Student: A tyrosine on one of the target's strands has binder side chains gathered all around it. The target is the DUF4926 domain-containing protein from an unclassified Annadreamyvirus, possibly just one domain of it, and the binder is an 87-residue minibinder.

The target sequence is: MGDEMTEVDVLFPYQIDVEDYVEFTDTKGEKHSGVVLDIEDLGDVFLITLSDDEEGDADTYEMSANEGASLLMYSSVAV

The starting binder is: SPAKAARIAEVKARVLEKAGDNADLHRRIFDKGEAYAGNEELSEREIVERILREVRRETGKSSPKLDEMIRHNARAFLRIFRRIAAQ

Modelled complex:
Amino acid sequence: MGDEMTEVDVLFPYQIDVEDYVEFTDTKGEKHSGVVLDIEDLGDVFLITLSDDEEGDADTYEMSANEGASLLMYSSVAV
Amino acid sequence: SPAKAARIAEVKARVLEKAGDNADLHRRIFDKGEAYAGNEELSEREIVERILREVRRETGKSSPKLDEMIRHNARAFLRIFRRIAAQ
Repeated sequence: MGDEMTEVDVLFPYQIDVEDYVEFTDTKGEKHSGVVLDIEDLGDVFLITLSDDEEGDADTYEMSANEGASLLMYSSVAV
Repeated sequence: SPAKAARIAEVKARVLEKAGDNADLHRRIFDKGEAYAGNEELSEREIVERILREVRRETGKSSPKLDEMIRHNARAFLRIFRRIAAQ
């Protein structure tokens, strides 16, 4: 049994903070998840930098200001 | 406010629905996050560490992965309460 994550809240980009663990669909229709490292408000869109599960890699994605991001919590973990 | 209390109850129901066999653990973390949410004297990090210590004491359980889950969920819940309060 591995770790499981589930949505506990939905945040618009202006509500997201650094260190939130989120999942969202970018403006290209691709889904991403990770810990938020940086947020830049461009008005109609926000640039969200996420760390992935591999250390050292971070990527920046464009999120529509009108889109909702899932705030994730652990529902279970492998012990 | 009744609307904020209703929103908190809705979130709590979702947390417990998804918790499965871990319902007691997640309820405990959630309730502690709610109790600390109004605390402006301690940093978020300090509150999360207090919640971790309290949960470890009350359940008698600790491991690196369990600690990571408790810290993560405590932070997430604390932020939910504070976002709701700010609305």

What surrounds that tyrosine?

Tutor: That is target Y74, met by E68, M69, H72 and N73 on the binder's fourth helix. The target also offers nonpolar V8, L71 and M73, and an acidic patch of D17, E19 and D20. All structures and binding outcomes here are computed, not measured.

Student: Would you expect V to E at position 15 to loosen the binder's hold?

Tutor: Yes, the predicted hold is far looser. V15, on the first helix, rests against target V8 and M73, and with glutamate no reliable bound arrangement emerges. Burying a charge against those nonpolar groups is probably costly.

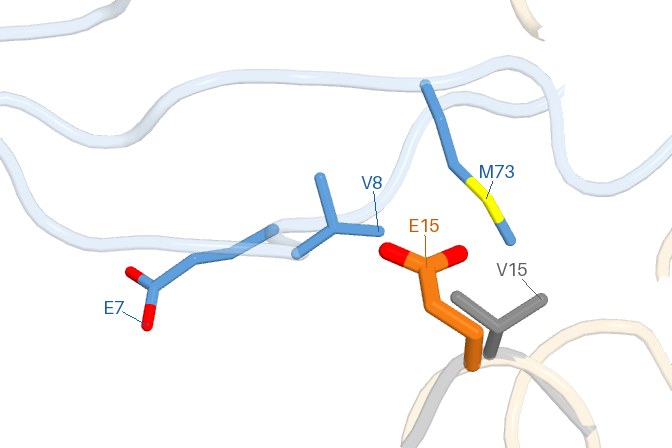
V to E at position 15, overlaid on the earlier pose, with the old side chain gray, the new one orange and target E7, V8 and M73 blue. These views use one predicted model apiece and draw its polar contacts as dashes; the text counts only contacts that most of the models share.

Student: Gain, loss or no change from E to V at position 68?

Tutor: A large predicted loss. Binder E68 hydrogen-bonds to target Y74, which a valine side chain cannot do. That may be why the variant has no clear placement.

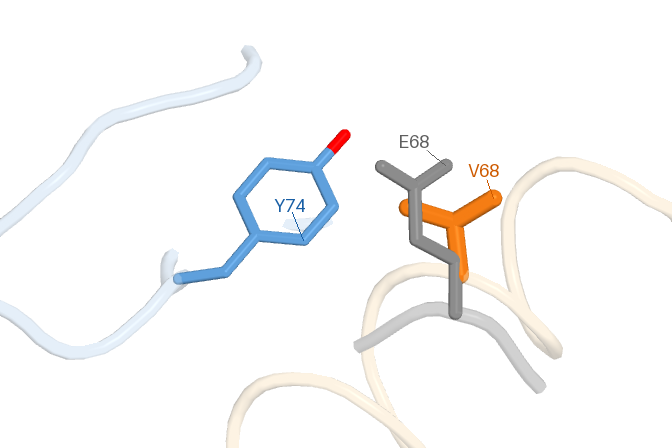
E to V at position 68, beside target Y74.

Student: If you tried A to W at position 19 with H to W at position 72, what would you anticipate?

Tutor: A decline in predicted binding. Binder A19 only grazes target S75, while W19 lies against T6, V8, M73 and S75. Binder W72 keeps target Y21 and Y74 and adds V35, but loses histidine's contact with M5 and its hydrogen bond to the L72 backbone. Some first-helix packing also goes, so the added bulk may disturb the fit.

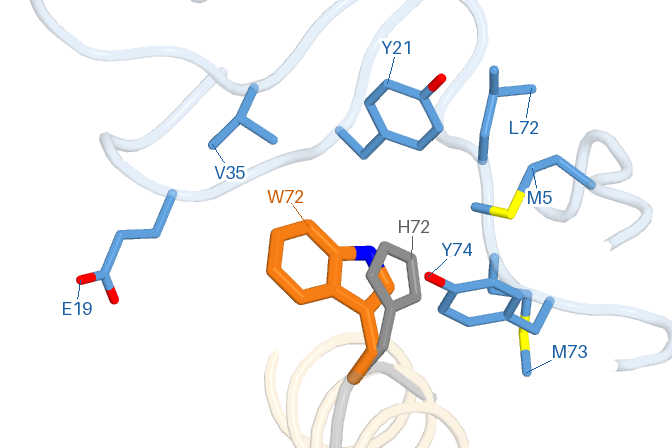
H to W at position 72, among target M5, Y21, V35, L72 and Y74.

Student: Would R to E at position 79 loosen the hold?

Tutor: Yes, greatly, in the prediction. Binder R79, on the fourth helix, forms salt bridges with target E19 and D20 and bonds to the V18 backbone. Glutamate likely repels that patch, and no dependable complex appears.

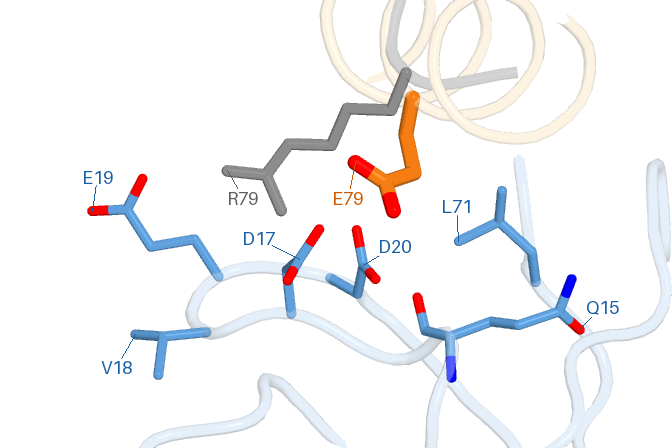
R to E at position 79, overlaid on the earlier pose near target D17, V18, E19 and D20.

Student: Gain, loss or no change from A to R at position 19 with I to T at position 80?

Tutor: A heavy computed loss, with the binder's position uncertain. Its I80 sits against target V8, D9 and L71, where threonine would offer less nonpolar surface. Arginine also adds bulk near target S75, so either could be responsible.

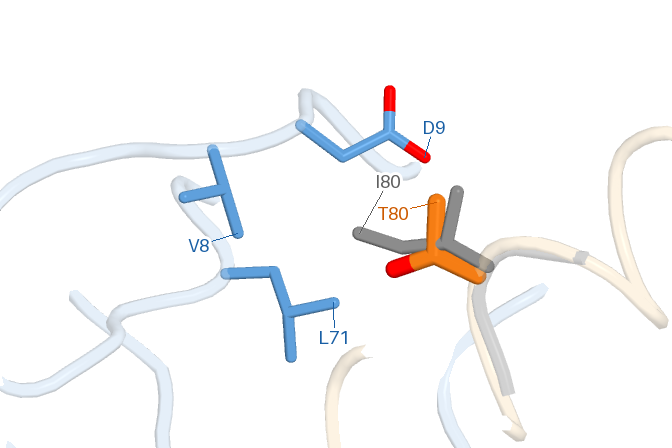
I to T at position 80, overlaid on the earlier pose near target V8, D9 and L71.

Student: What would you anticipate from K to Q at position 18 with N to Q at position 73?

Tutor: A steep predicted decline, without a settled complex. Binder K18 leans on target T6, while N73 fits against target M73 and Y74 and bonds to the Y74 backbone. A longer amide may overshoot that bond, though this round cannot separate the changes.

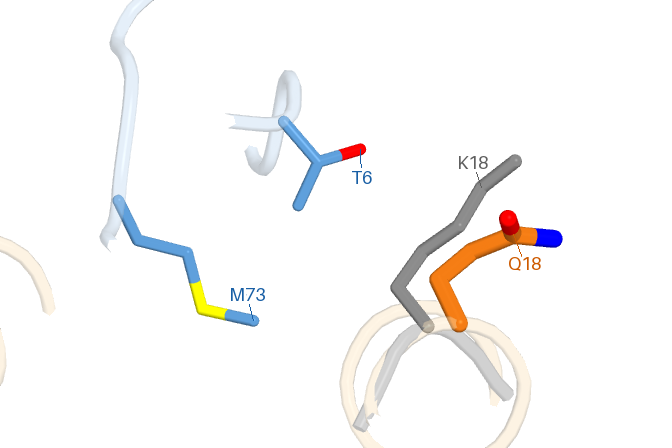
K to Q at position 18, overlaid on the earlier pose near target T6 and M73.

Student: Would you expect V to N at position 15 with H to Y at position 26 to loosen the hold?

Tutor: Yes, the modelled hold is much weaker, and its geometry unclear. Asparagine puts a polar group by target V8 and M73, as glutamate does. Tyrosine may also break the bond from H26, on the binder's second helix, to the target's S75 backbone.

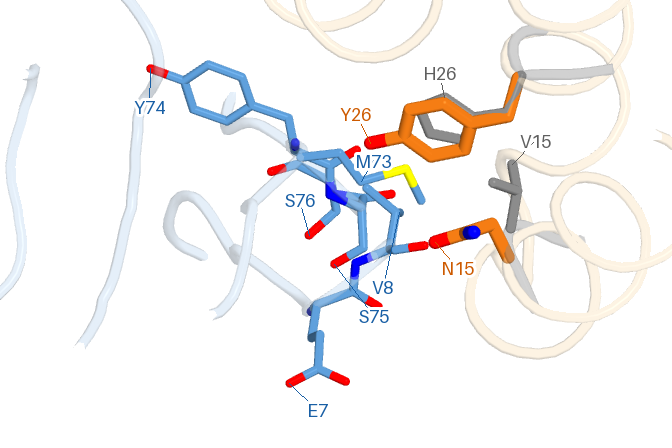
H to Y at position 26 and V to N at position 15, overlaid on the earlier pose near target V8, M73 and S75.

Student: Gain, loss or no change from N to K at position 22 with M to F at position 69?

Tutor: A large predicted loss, with no convincing fit. Binder N22 bonds to the target's S75 backbone, and M69 nestles against target Y74 and V77. A long lysine or a rigid ring may not reproduce those contacts.

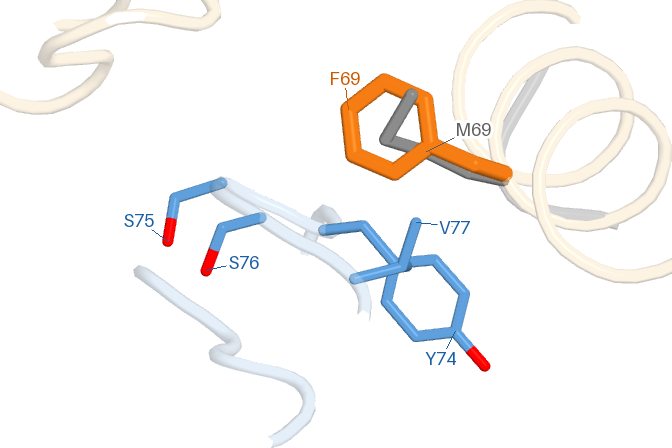
M to F at position 69, overlaid on the earlier pose near target Y74 and V77.

Student: If you tried R to H at position 7 with K to F at position 65, what would follow?

Tutor: Predicted binding falls sharply. Binder R7 pairs with target D9, and binder K65 with target D3. Neither replacement is reliably positive, which may explain why the binder finds no definite seat.

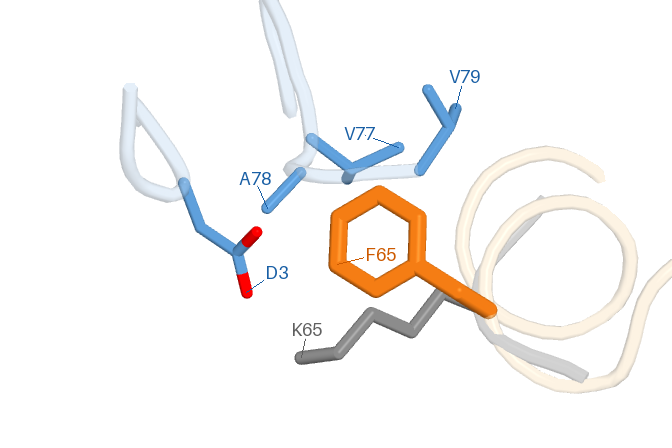
K to F at position 65, overlaid on the earlier pose near target D3, V77 and V79.

Student: Would K to V at position 65 with I to Y at position 80 loosen the hold?

Tutor: Yes, it is predicted to be far looser, with no trustworthy arrangement. Valine cannot keep the salt bridge to target D3, and tyrosine may be too large for isoleucine's place by target V8 and L71.

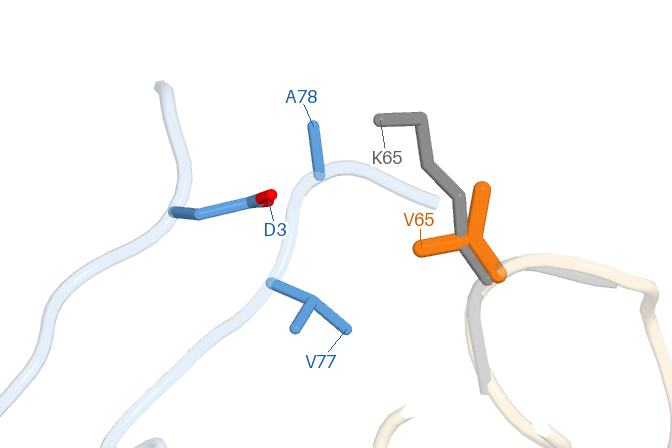
K to V at position 65, overlaid on the earlier pose near target D3, V77 and A78.

Student: Gain, loss or no change from N to S at position 73 with R to Y at position 83?

Tutor: A large computed loss, leaving the complex unresolved. Binder R83 bridges to target D17 and D20, touches L11 and bonds to the Q15 backbone. Tyrosine lacks its charge, and serine may fall short of the target's Y74 backbone. The starting design remains the current lead.

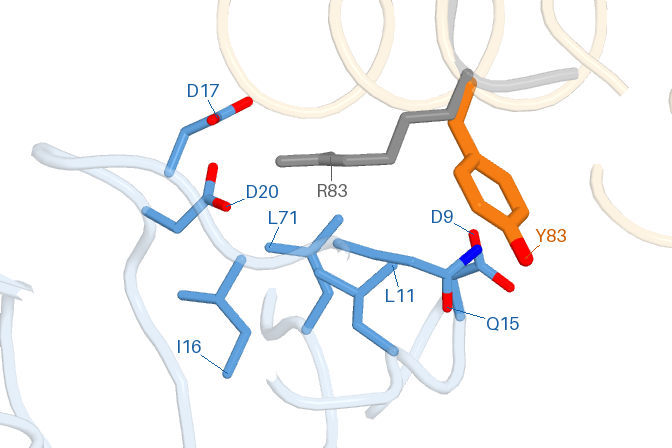
R to Y at position 83, overlaid on the earlier pose near target L11, Q15, D17 and D20.

Student: What would you anticipate from E to K at position 44?

Tutor: An improvement in predicted binding, so this becomes the current lead. E44, on the binder's third helix, sits near the like charge of target E19, whereas K44 forms a salt bridge with target D17. Trading repulsion for attraction is the likely benefit. Elsewhere, binder R45 pairs with target E19, V11 meets target V8, and R14 shifts from V8 to the target's E7 backbone, while binder K18 and N22 lose contacts.

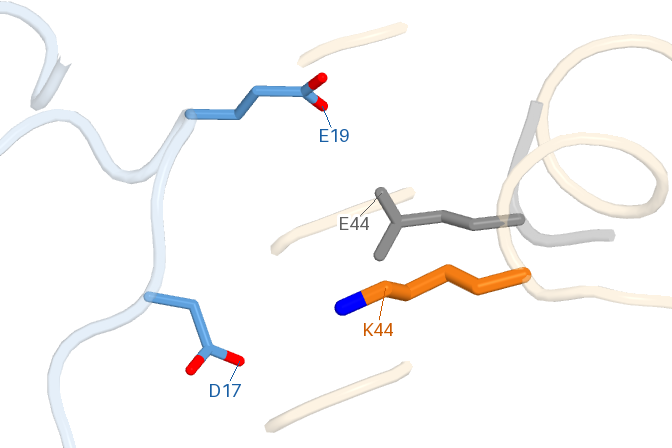
E to K at position 44, with target D17 and E19.

Student: With K44 carried forward, would H to F at position 26 loosen the hold?

Tutor: No, the predicted hold is about the same. Phenylalanine gives up the backbone bond to target S75 but lies against S75 and S76, and binder K18 gains a bond to target T6. These may offset each other. The current lead keeps H26.

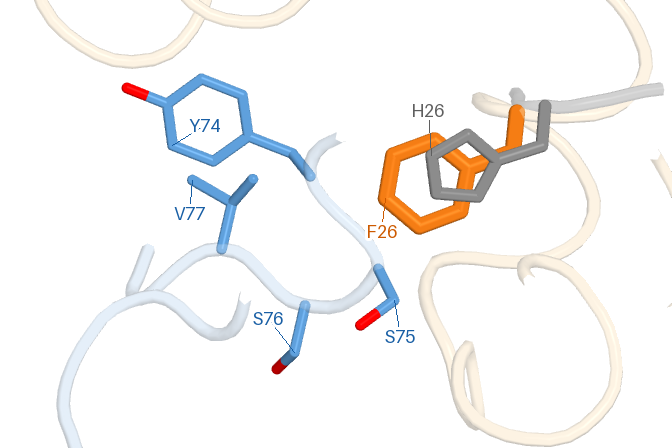
H to F at position 26, with target Y74, S75, S76 and V77.

Student: Gain, loss or no change from R to E at position 75 with I to F at position 80?

Tutor: A large predicted loss. In the current lead, R75 bridges to target E19 and D20 and bonds to the V18 backbone, whereas E75 sets a negative charge against E19. Binder F80 keeps target V8 but trades L71 for D9. Repulsion is a plausible cause, though the ring may contribute.

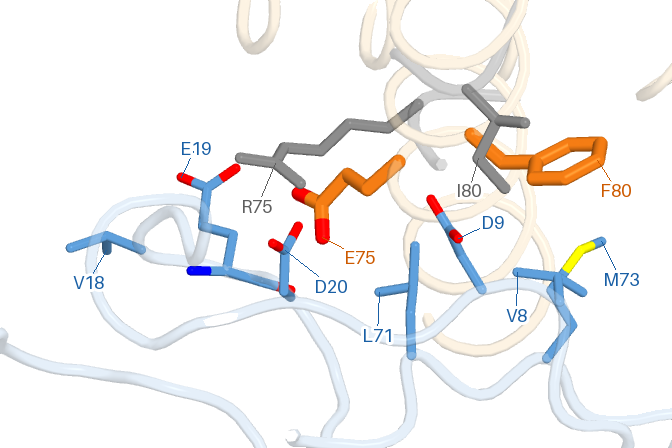
R to E at position 75 and I to F at position 80, with target V8, D9, E19, D20 and L71.

Student: If you tried K to N at position 18 with A to N at position 76, what would you expect?

Tutor: A steep decline in modelled binding. Binder K18 only brushes the target here, while A76, on the fourth helix, rests on target M73. Asparagine might bury an unpartnered polar group there, but with paired changes and no credible complex, that is conjecture.

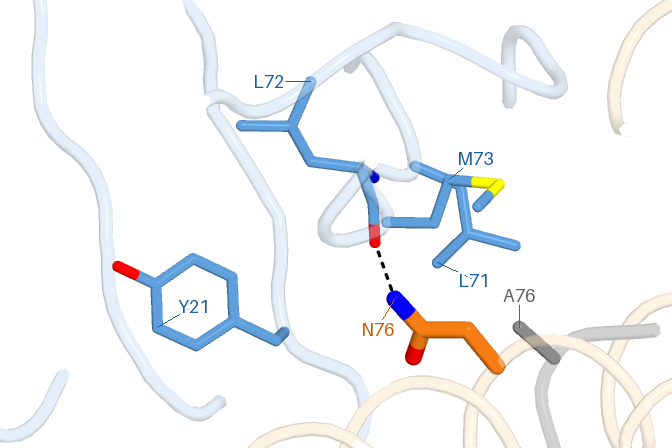
A to N at position 76, with target Y21, L71, L72 and M73.

Student: Would K to Y at position 18 loosen the hold?

Tutor: Yes, the computed hold is far weaker. Tyrosine settles on target T6, which lysine only skims, but binder V11, R14 and R75 lose their respective links to target V8, E7 and D20. Other contacts form, so the size of the drop is not well explained.

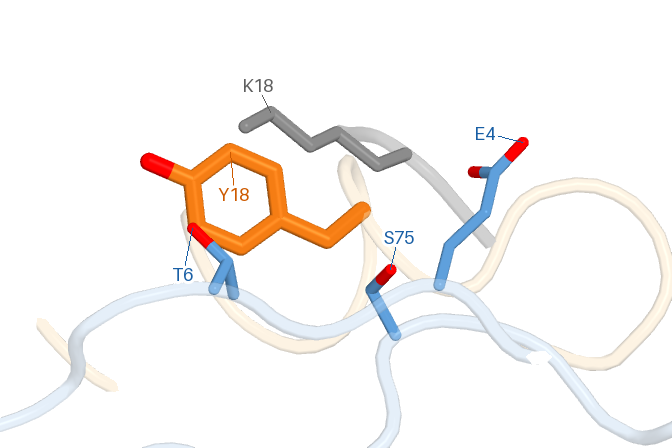
K to Y at position 18, with target E4, T6 and S75.

Student: Gain, loss or no change from L to M at position 66?

Tutor: A large predicted loss. L66, on the binder's fourth helix, hardly reaches target V77, and methionine makes no lasting contact. Binder V11 and R14 again lose their links while others appear, but the contacts give no clear reason.

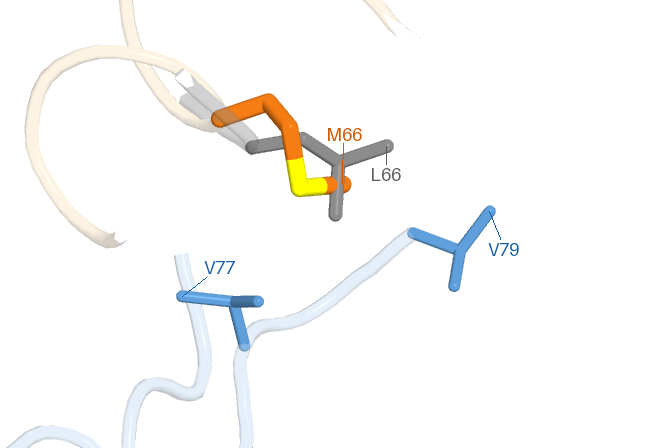
L to M at position 66, with target V77 and V79.

Student: What would you anticipate from K to E at position 61 with A to Q at position 76?

Tutor: A predicted improvement, and both join the current lead. Binder Q76 keeps alanine's contact with target M73, adds Y21, and hydrogen-bonds to the backbones of Y21 and L72. Glutamine may reach partners that the shorter asparagine cannot. In a binder loop, K61 has no steady partner and E61 merely grazes target V79, so Q76 looks the likelier contributor, though neither is tested alone. Binder F30 also meets target M73, and K44 takes over R45's bridge to target E19.

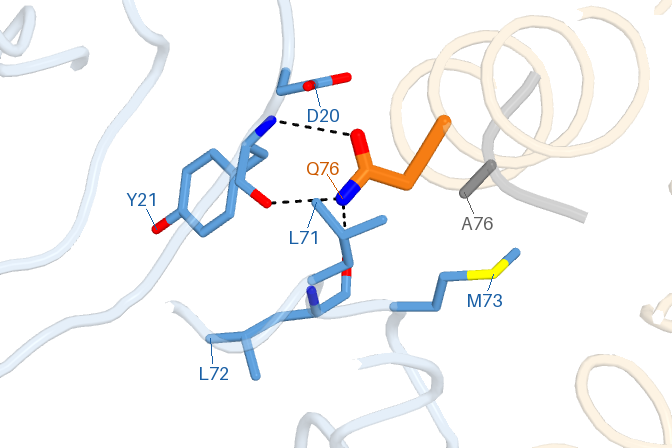
A to Q at position 76, with target D20, Y21, L71, L72 and M73.

Student: Which design is best overall?

Tutor: The one carrying K44, E61 and Q76, which is predicted to bind far better than the start, with a confidently modelled interface.

Its sequence is: SPAKAARIAEVKARVLEKAGDNADLHRRIFDKGEAYAGNEELSKREIVERILREVRRETGESSPKLDEMIRHNARQFLRIFRRIAAQ

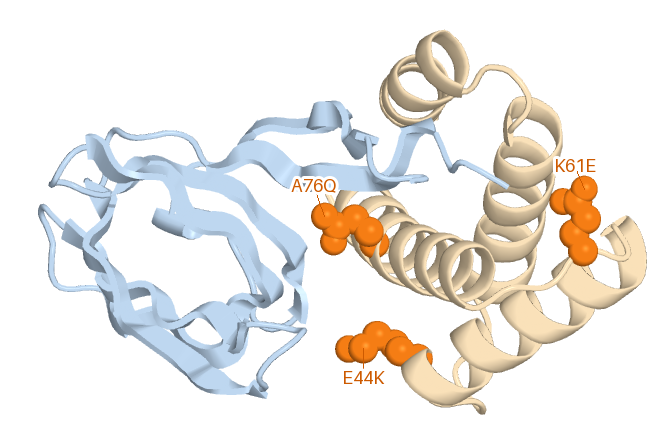
The whole final complex, with the target pale blue, the binder pale orange and side chains that differ from the start as orange spheres.

Student: So what does this target want from a binder?

Tutor: The predictions favor positive side chains facing target D17, E19 and D20, supplied by binder K44, R79 and R83, with K65 facing target D3. They favor polar groups that reach the target's backbone, as binder H72, N73 and Q76 do, and E68 and M69 around target Y74. Moderate nonpolar side chains at binder positions 11, 15 and 80 suit the target's V8, L71 and M73 surface, while position 26 accepts histidine or phenylalanine.

They disfavor acids facing the acidic patch, glutamate at binder position 15, tyrosine at 18, methionine at 66 and valine at 68. Larger rings at 72 or 80 and resizing N73 also look unfavorable, though that evidence comes only from paired changes.